# Antibody mutations against a PadR family regulator

The target is a bacterial DNA-binding transcriptional regulator of the PadR family.

Target sequence: MRINEFFSSFIKIHILHHCEKEEIYGVWMMEELKEHGYKISPGSLYPMLKNLEEKGLIRSRVEQIGKVKRKFYRITSKGKKELFAAKAKLKELIGEILSK

Starting antibody Fv, with heavy (HC) and light (LC) chains each numbered sequentially: VH: EVQLVESGGGLVQPGGSLRLSCAASGFTFSMYFMNWVRQAPGKGLEWVGEINRDYKIDTTHYAESVKGRFTISRDDSKNSLYLQMNSLKTEDTAVYYCARISGTRTFEDDRSENYKPWGQGTTVTVSS VL: DIVMTQTPLSLSVTPGQPASISCKSSQSLVMDNGSTLLNWVLQKPGQSPQRLIYEVSKRASGVPDRFSGSGSGTDFTLKISRVEAEDVGVYYCMQLADRPTFGQGTKLEIK

Predicted starting complex, target first:
Amino acid sequence: MRINEFFSSFIKIHILHHCEKEEIYGVWMMEELKEHGYKISPGSLYPMLKNLEEKGLIRSRVEQIGKVKRKFYRITSKGKKELFAAKAKLKELIGEILSK
Amino acid sequence: EVQLVESGGGLVQPGGSLRLSCAASGFTFSMYFMNWVRQAPGKGLEWVGEINRDYKIDTTHYAESVKGRFTISRDDSKNSLYLQMNSLKTEDTAVYYCARISGTRTFEDDRSENYKPWGQGTTVTVSS
Amino acid sequence: DIVMTQTPLSLSVTPGQPASISCKSSQSLVMDNGSTLLNWVLQKPGQSPQRLIYEVSKRASGVPDRFSGSGSGTDFTLKISRVEAEDVGVYYCMQLADRPTFGQGTKLEIK
């Protein structure tokens, strides 16, 4: 699967948005993105999550009961700052391109 | 704040059925394993069973004492957990708790406030 | 199922004195990643249970540092360095290495 770099940025903003509101896990995020019309797969989503964590924008933890494990993600303070800046730029872009 | 509120307890005769509900709020319910735990009068805690969701599939596990008689289900759109209890026995008499159980650090552990991942319980009495 | 055995089952302590509770499991609680999934839970009179300690020794949010957990493999201990009146209740060890199971409980009372 290939994700257009243009849409990849939108997907990253979606990820940060949900990680700010709640703890999320990869399978849940994939389903959420599909409901918004993105073509997304584990092979593209999990590297994006890994990259966001490596950049310090999100952090993860593992919850485990017996053999069942689930990796949860939540936004960091750095990630919140990046999301705020991204939202501001999107508001300007929407006002320039779509409202005129 | 996390809240779990059980309901549906009552008096029932042996062989009868009862359905318990648990209303969840303050967290994204669909994200978590959910459990039922019970406590017979004057006794200790006993795990009843669990349900989790992994990509559109609910997986349940039960204590041997209730297997085949109890069914756990969930409705994520209503933030609700259910326990259907059939073929009830006098030894099923207990306070039933729904609980969000974790053996590891939670994100709530990053805060200094009390975190109470157990409901207040609902009482089931099985008596003739 | 993994059997959890607590001792003592009842404990009466003078305020300000230490208390110690032992928990033994019938199997190792160490997972493949090295985590040991042993919790301590407190049920205060008339209240729902609450988590005190997870992963043997880590305190849950809001738990005072007078509570400490230790142990390895199959032998675990909860210690309260200076018992206070609010500490009364029943303490359970609980394992999450397999289907969850609890110890019998230890009732802590103030003399």

Nothing here is measured: every structure and every effect on binding is a model's prediction.

## Step 1: HC M31F + HC D54E + HC T106E

After these mutations, does binding go down?

Prediction: No, it goes up. The starting antibody cannot be placed reliably on the target, but this variant can. HC Phe31, in CDR-H1, nestles against target Glu22, Ile24, Tyr25, Trp28 and Phe72, a largely nonpolar patch suited to a ring, while its backbone hydrogen-bonds to target Arg70. HC Glu54 and HC Glu106 only graze the target. All three mutations enter the running best.

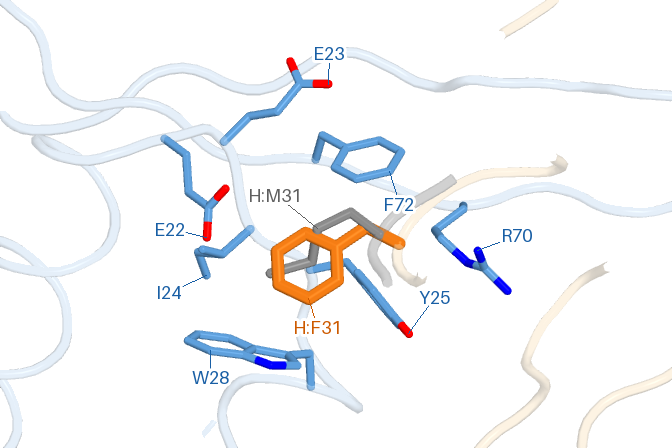
HC M31F, with the old side chain gray, the new one orange, and target residues including Tyr25, Trp28 and Phe72 blue. The close-ups each come from a single predicted structure, whose polar contacts are dashed; a bond that most other predictions lack is treated as absent in the text.

## Step 2: HC F31W

If we make HC F31W, do we lose affinity?

Prediction: Yes, affinity falls sharply. With tryptophan there is no dependable binding mode, perhaps because its double ring is too large for the patch that holds phenylalanine. Like any losing variant, this one is dropped and the running best stands.

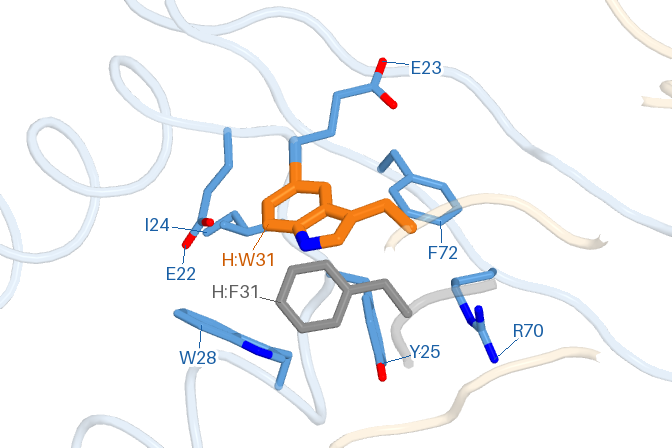
HC F31W beside target Ile24, Tyr25, Trp28 and Phe72.

## Step 3: HC F31M

What is the verdict on HC F31M: tighter, looser or the same?

Prediction: Looser. Restoring methionine leaves the placement uncertain even with both new glutamates present, which isolates a contribution from HC Phe31. A flexible chain probably fits the target's aromatic residues less well than a flat ring.

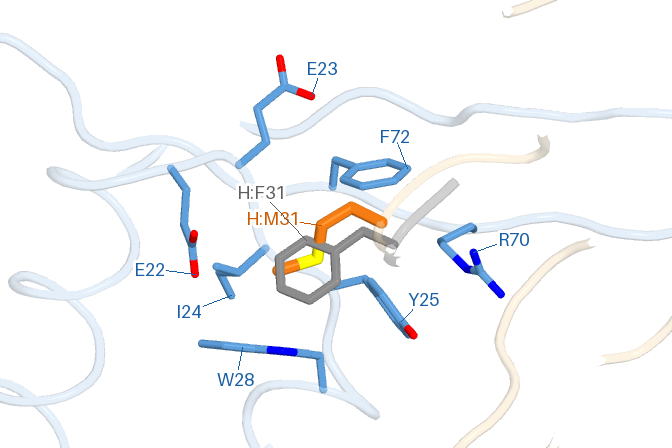
HC F31M beside target Ile24, Tyr25, Trp28 and Phe72.

## Step 4: LC M31H

What happens to binding if we go with LC M31H?

Prediction: It gets much weaker. LC Met31, in CDR-L1, lies against target Gly66, and the histidine variant has no reliable placement. A pliable, nonpolar side chain may follow this glycine loop better than a rigid, polar ring.

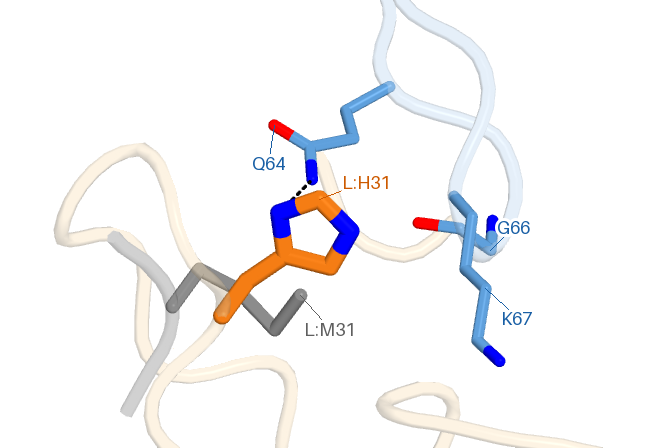
LC M31H with target Gln64, Gly66 and Lys67.

## Step 5: HC T28A + LC L37Y + LC A97H

Does this variant hold the target more tightly?

Prediction: Seemingly not; its grip loosens greatly. Alanine cannot make the side-chain hydrogen bond from HC Thr28 to target Glu22. Bulky rings also replace LC Leu37, against target Gln64, and LC Ala97, skimming target Gly66. No clear complex emerges, and any of the three could be responsible.

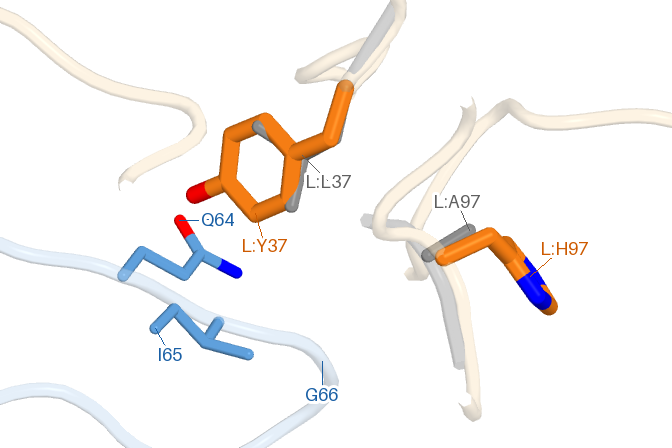
LC L37Y + LC A97H, laid onto the earlier design's pose, near target Gln64, Ile65 and Gly66.

## Step 6: HC S30L + LC N33Q + LC A97H

After these mutations, does binding go down?

Prediction: Yes, it goes down. Beforehand, LC Asn33 hydrogen-bonds to target Gln64 and leans on target Lys69, while HC Ser30 and LC Ala97 make little or no contact. The variant's placement is uncertain, and the three effects cannot be separated.

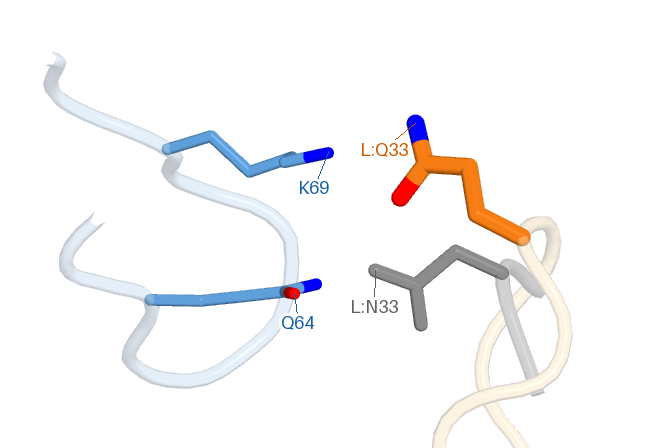
LC N33Q with target Gln64 and Lys69.

## Step 7: HC T28W

If we make HC T28W, do we lose affinity?

Prediction: Yes, affinity falls. HC Thr28, in CDR-H1, hydrogen-bonds to target Glu22 through both backbone and side chain. Tryptophan swaps the small hydroxyl-bearing group for a bulky ring, which may explain why the antibody no longer settles convincingly.

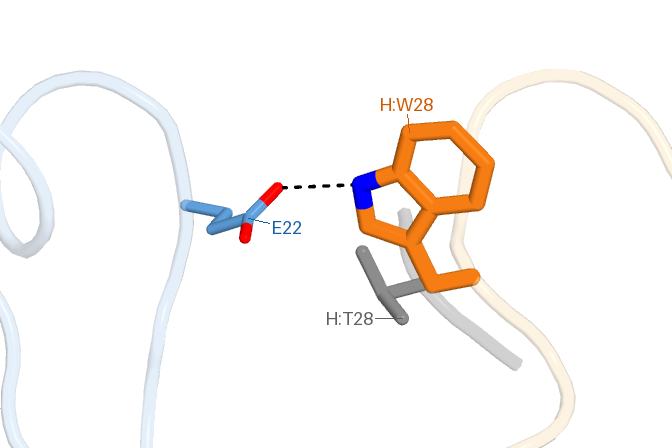
HC T28W beside target Glu22.

## Step 8: LC S35I

Your verdict on LC S35I: tighter, looser or the same?

Prediction: Tighter. Serine at this CDR-L1 position hardly reaches target Gln64, whereas isoleucine rests against it. The larger, branched side chain plausibly buries more surface. LC Ile35 joins the running best.

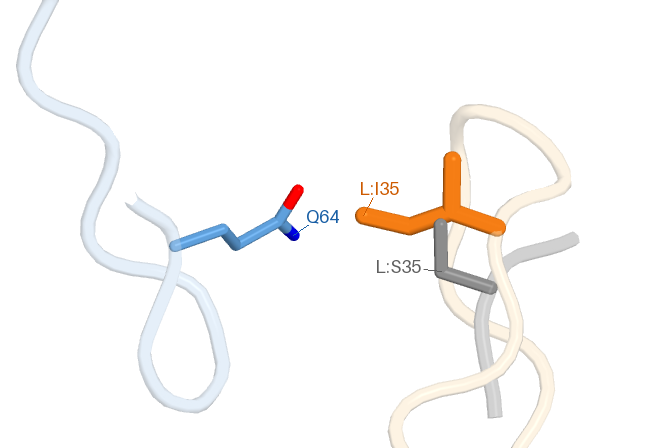
LC S35I beside target Gln64.

## Step 9: LC L37I + LC D98S

What happens to binding with this pair?

Prediction: It gets much weaker. LC Ile37 still meets target Gln64, as leucine does, and LC Ser98, in CDR-L3, gives up only aspartate's faint contact with target Gly66. These contacts do not explain so large a loss.

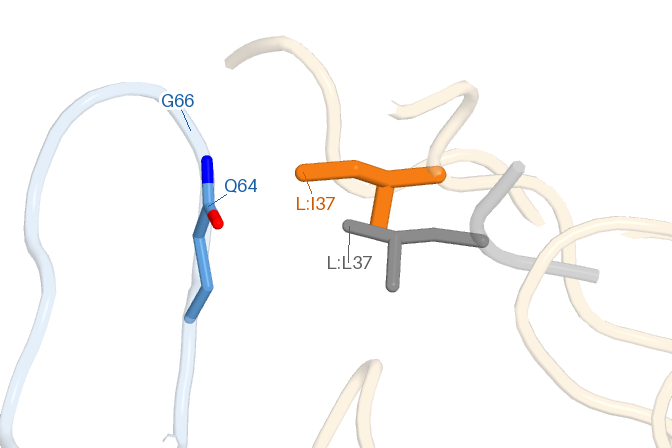
LC L37I with target Gln64 and Gly66.

## Step 10: HC F29L + LC N33Q

Does this variant hold the target more tightly?

Prediction: Seemingly yes, and by a wide margin. LC Gln33 hydrogen-bonds to target Lys69, where the shorter asparagine bonds to target Gln64. HC position 29 makes no lasting contact with either side chain, though it could influence the shape of CDR-H1. Elsewhere, HC Phe31 gains contact with target Glu22, while HC Thr104 and HC Phe107 lose some packing.

Neither mutation is tested alone, and LC N33Q also appears in the losing step 6, so the credit belongs to the pair. Both enter the running best.

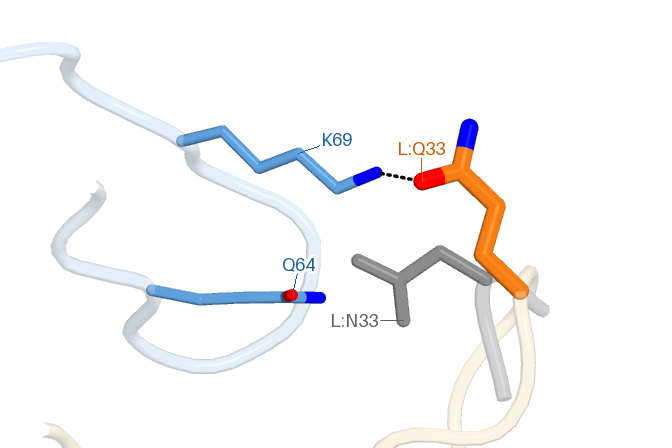
LC N33Q with target Gln64 and Lys69.

## Step 11: HC F33M + HC S102Y + LC L96T

After these mutations, does binding go down?

Prediction: Yes, a long way. HC Met33 keeps phenylalanine's contact with target Ile65 but loses target Val68. LC Thr96 lacks leucine's contact with target Ile65 and its backbone hydrogen bond to target Gly66. HC Tyr102 now reaches both of those residues, and the CDR-H3 salt bridges rearrange, but apparently neither compensates.

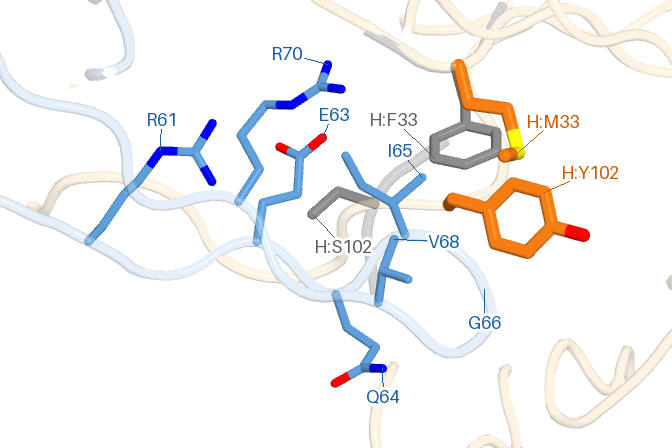
HC F33M + HC S102Y near target Ile65, Gly66 and Val68.

## Step 12: HC Y32I

If we make HC Y32I, do we lose affinity?

Prediction: Yes, affinity falls steeply. HC Tyr32, in CDR-H1, lies against target Glu23 and Phe72 and hydrogen-bonds to that glutamate. Isoleucine has neither ring nor hydroxyl, a likely reason that no trustworthy complex remains.

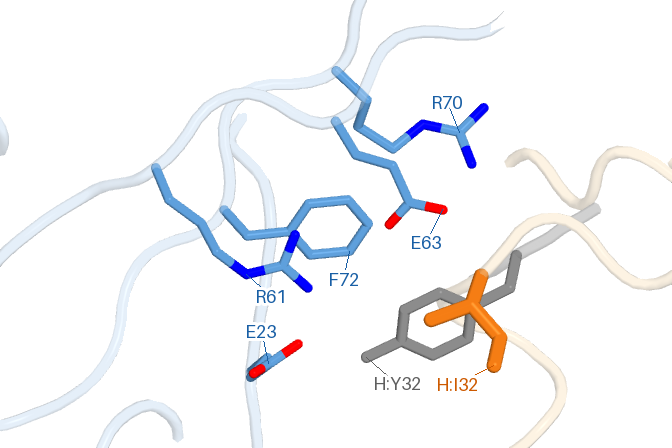
HC Y32I near target Glu23, Glu63 and Phe72.

## Step 13: HC N52D + LC L37W

How would you call this pair: tighter, looser or the same?

Prediction: Much looser. HC Asn52, in CDR-H2, hydrogen-bonds to target Arg70, so aspartate might seem an attractive partner. Yet the variant cannot be positioned reliably. Tryptophan may crowd target Gln64 where LC Leu37 fits, although either mutation could be at fault.

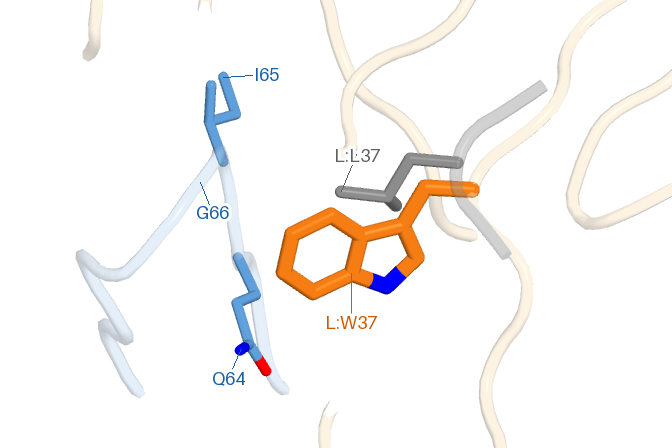
LC L37W with target Gln64, Ile65 and Gly66.

## Step 14: HC Y32Q + HC E106Y + LC L37R

What happens to binding if we go with these three?

Prediction: It gets far weaker. The mutations remove the HC Tyr32 ring, the salt bridge from HC Glu106 to target Arg61, and the leucine against target Gln64. The binding mode becomes unclear. Any relief of repulsion between HC Glu106 and target Glu23 and Glu63 seems insufficient.

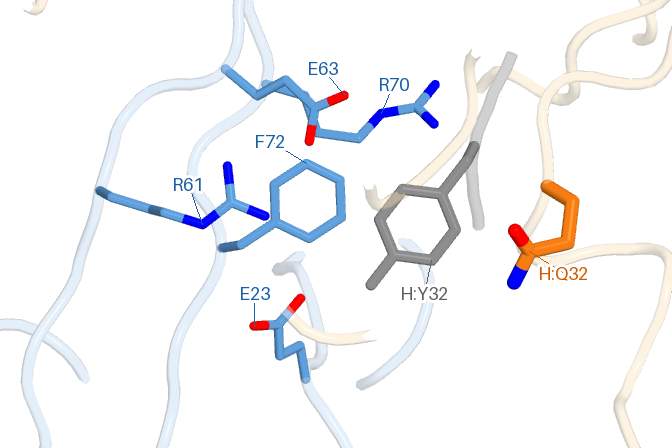
HC Y32Q near target Glu23, Glu63 and Phe72.

## Step 15: HC Y32R + HC F33E

Does this variant hold the target more tightly?

Prediction: Seemingly not; its grip loosens badly. Neighbouring CDR-H1 rings become charged side chains, and no convincing placement survives. Glutamate is probably a poor match for the nonpolar target Ile65 and Val68, though losing HC Tyr32 could suffice.

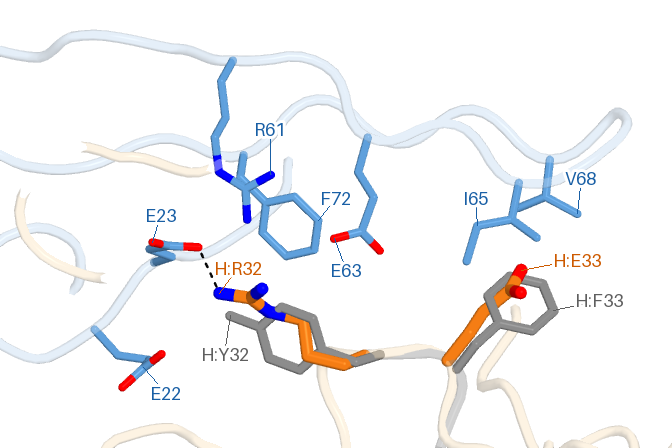
HC Y32R + HC F33E near target Glu23, Ile65, Val68 and Phe72.

## Step 16: HC Y32K

After the HC Y32K mutation, does binding go down?

Prediction: Yes, it drops sharply. Lysine still touches target Glu23 and Phe72 and even forms salt bridges with target Glu23 and Glu63. Other contacts shift: HC Phe33 gains some, and HC Arg105 loses its backbone hydrogen bond to target Arg61. Tyrosine's shape appears to matter more here than complementary charge.

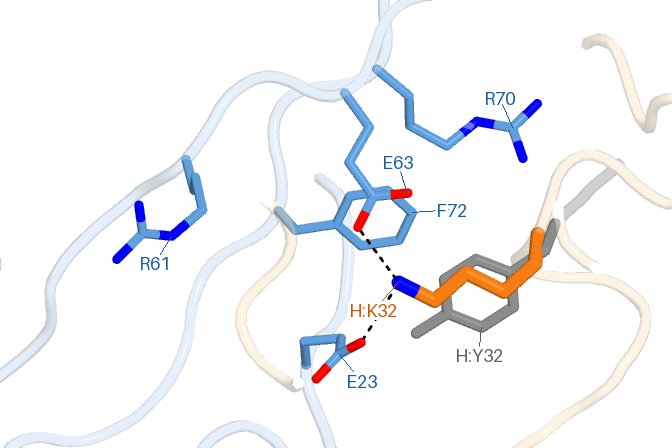
HC Y32K near target Glu23, Glu63 and Phe72.

## Step 17: HC T28R + HC F107Q + LC I35Q

If we make these three mutations, do we lose affinity?

Prediction: Yes, affinity falls. HC Arg28 trades threonine's hydrogen bonds to target Glu22 for a salt bridge. LC Gln35 hydrogen-bonds to target Gln64, which isoleucine by now only brushes. In CDR-H3, however, HC Phe107 spreads across target Glu23, Arg59, Ser60, Arg61 and Arg74, while glutamine makes only glancing contact. That lost surface may outweigh the new polar bonds.

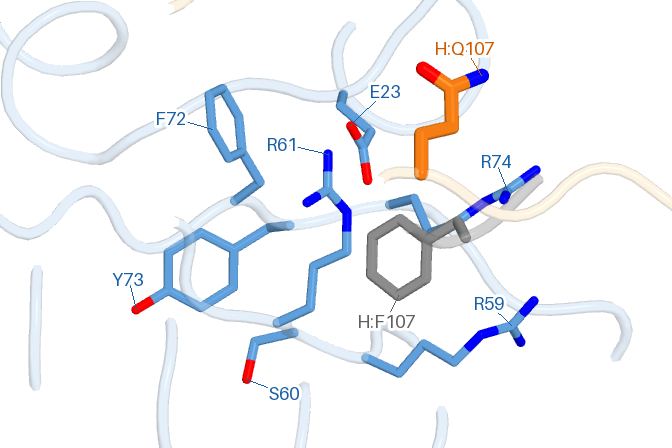
HC F107Q near target Glu23, Arg59, Ser60, Arg61 and Arg74.

## Step 18: HC F33E + HC F107Y

What is the verdict on this pair: tighter, looser or the same?

Prediction: Far looser. Glutamate again replaces the ring against target Ile65 and Val68, and tyrosine adds a hydroxyl to the ring near target Arg59 and Arg61. The variant has no dependable placement. A charge on the nonpolar patch is a plausible cause, but HC F33E is never tested alone.

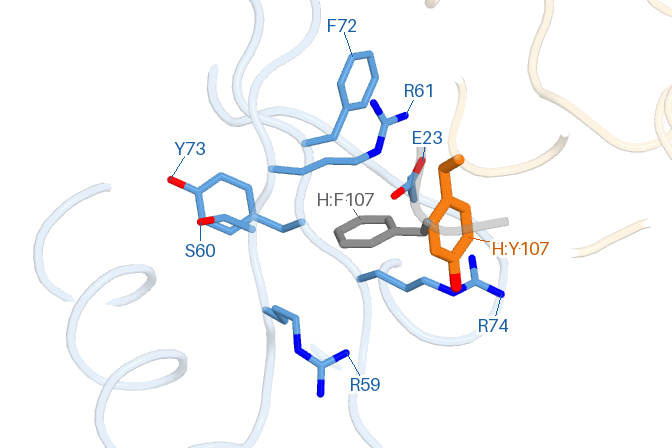
HC F107Y near target Glu23, Arg59, Ser60, Arg61 and Arg74.

## The resulting design

The overall best is the step 10 variant, carrying HC F29L + HC M31F + HC D54E + HC T106E + LC N33Q + LC S35I. Its interface is modelled with confidence, and its predicted binding ranks far above that of the start.

Final sequence: VH: EVQLVESGGGLVQPGGSLRLSCAASGFTLSFYFMNWVRQAPGKGLEWVGEINREYKIDTTHYAESVKGRFTISRDDSKNSLYLQMNSLKTEDTAVYYCARISGTREFEDDRSENYKPWGQGTTVTVSS VL: DIVMTQTPLSLSVTPGQPASISCKSSQSLVMDQGITLLNWVLQKPGQSPQRLIYEVSKRASGVPDRFSGSGSGTDFTLKISRVEAEDVGVYYCMQLADRPTFGQGTKLEIK

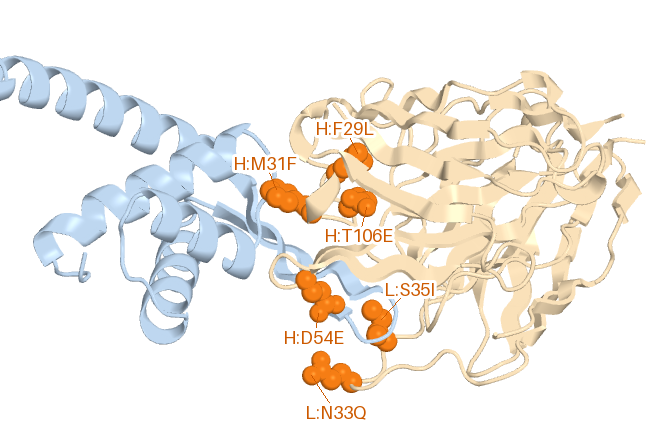
The whole final complex, with the target pale blue, the binder pale orange, and side chains that differ from the start as orange spheres.

## What does this target want from a binder?

The predictions favor an aromatic CDR-H1. At HC position 31, phenylalanine suits the patch around target Tyr25, Trp28 and Phe72 better than methionine or tryptophan. At HC position 32, tyrosine beats isoleucine and lysine beside target Glu23. HC Phe33, over target Ile65 and Val68, and HC Phe107, in CDR-H3, also look worth keeping, though that evidence comes from combined mutations.

Polar contacts surround these rings in the modelled complex. The small HC Thr28 hydrogen-bonds to target Glu22, and HC Asn52 to target Arg70. HC Arg100, HC Glu106 and HC Glu108 form salt bridges with target Glu23, Arg61 and Arg74, respectively.

Along target Gln64 to Lys69, the predictions favor nonpolar, nonaromatic side chains: LC Met31 and LC Ile35 and, less certainly, LC Leu37 and LC Leu96. The hydrogen-bonding LC Gln33 is favored in combination with HC Leu29.

The predictions argue against tryptophan at HC positions 28 and 31, histidine at LC position 31, and trading the interface rings for charged or amide side chains, even where new salt bridges appear.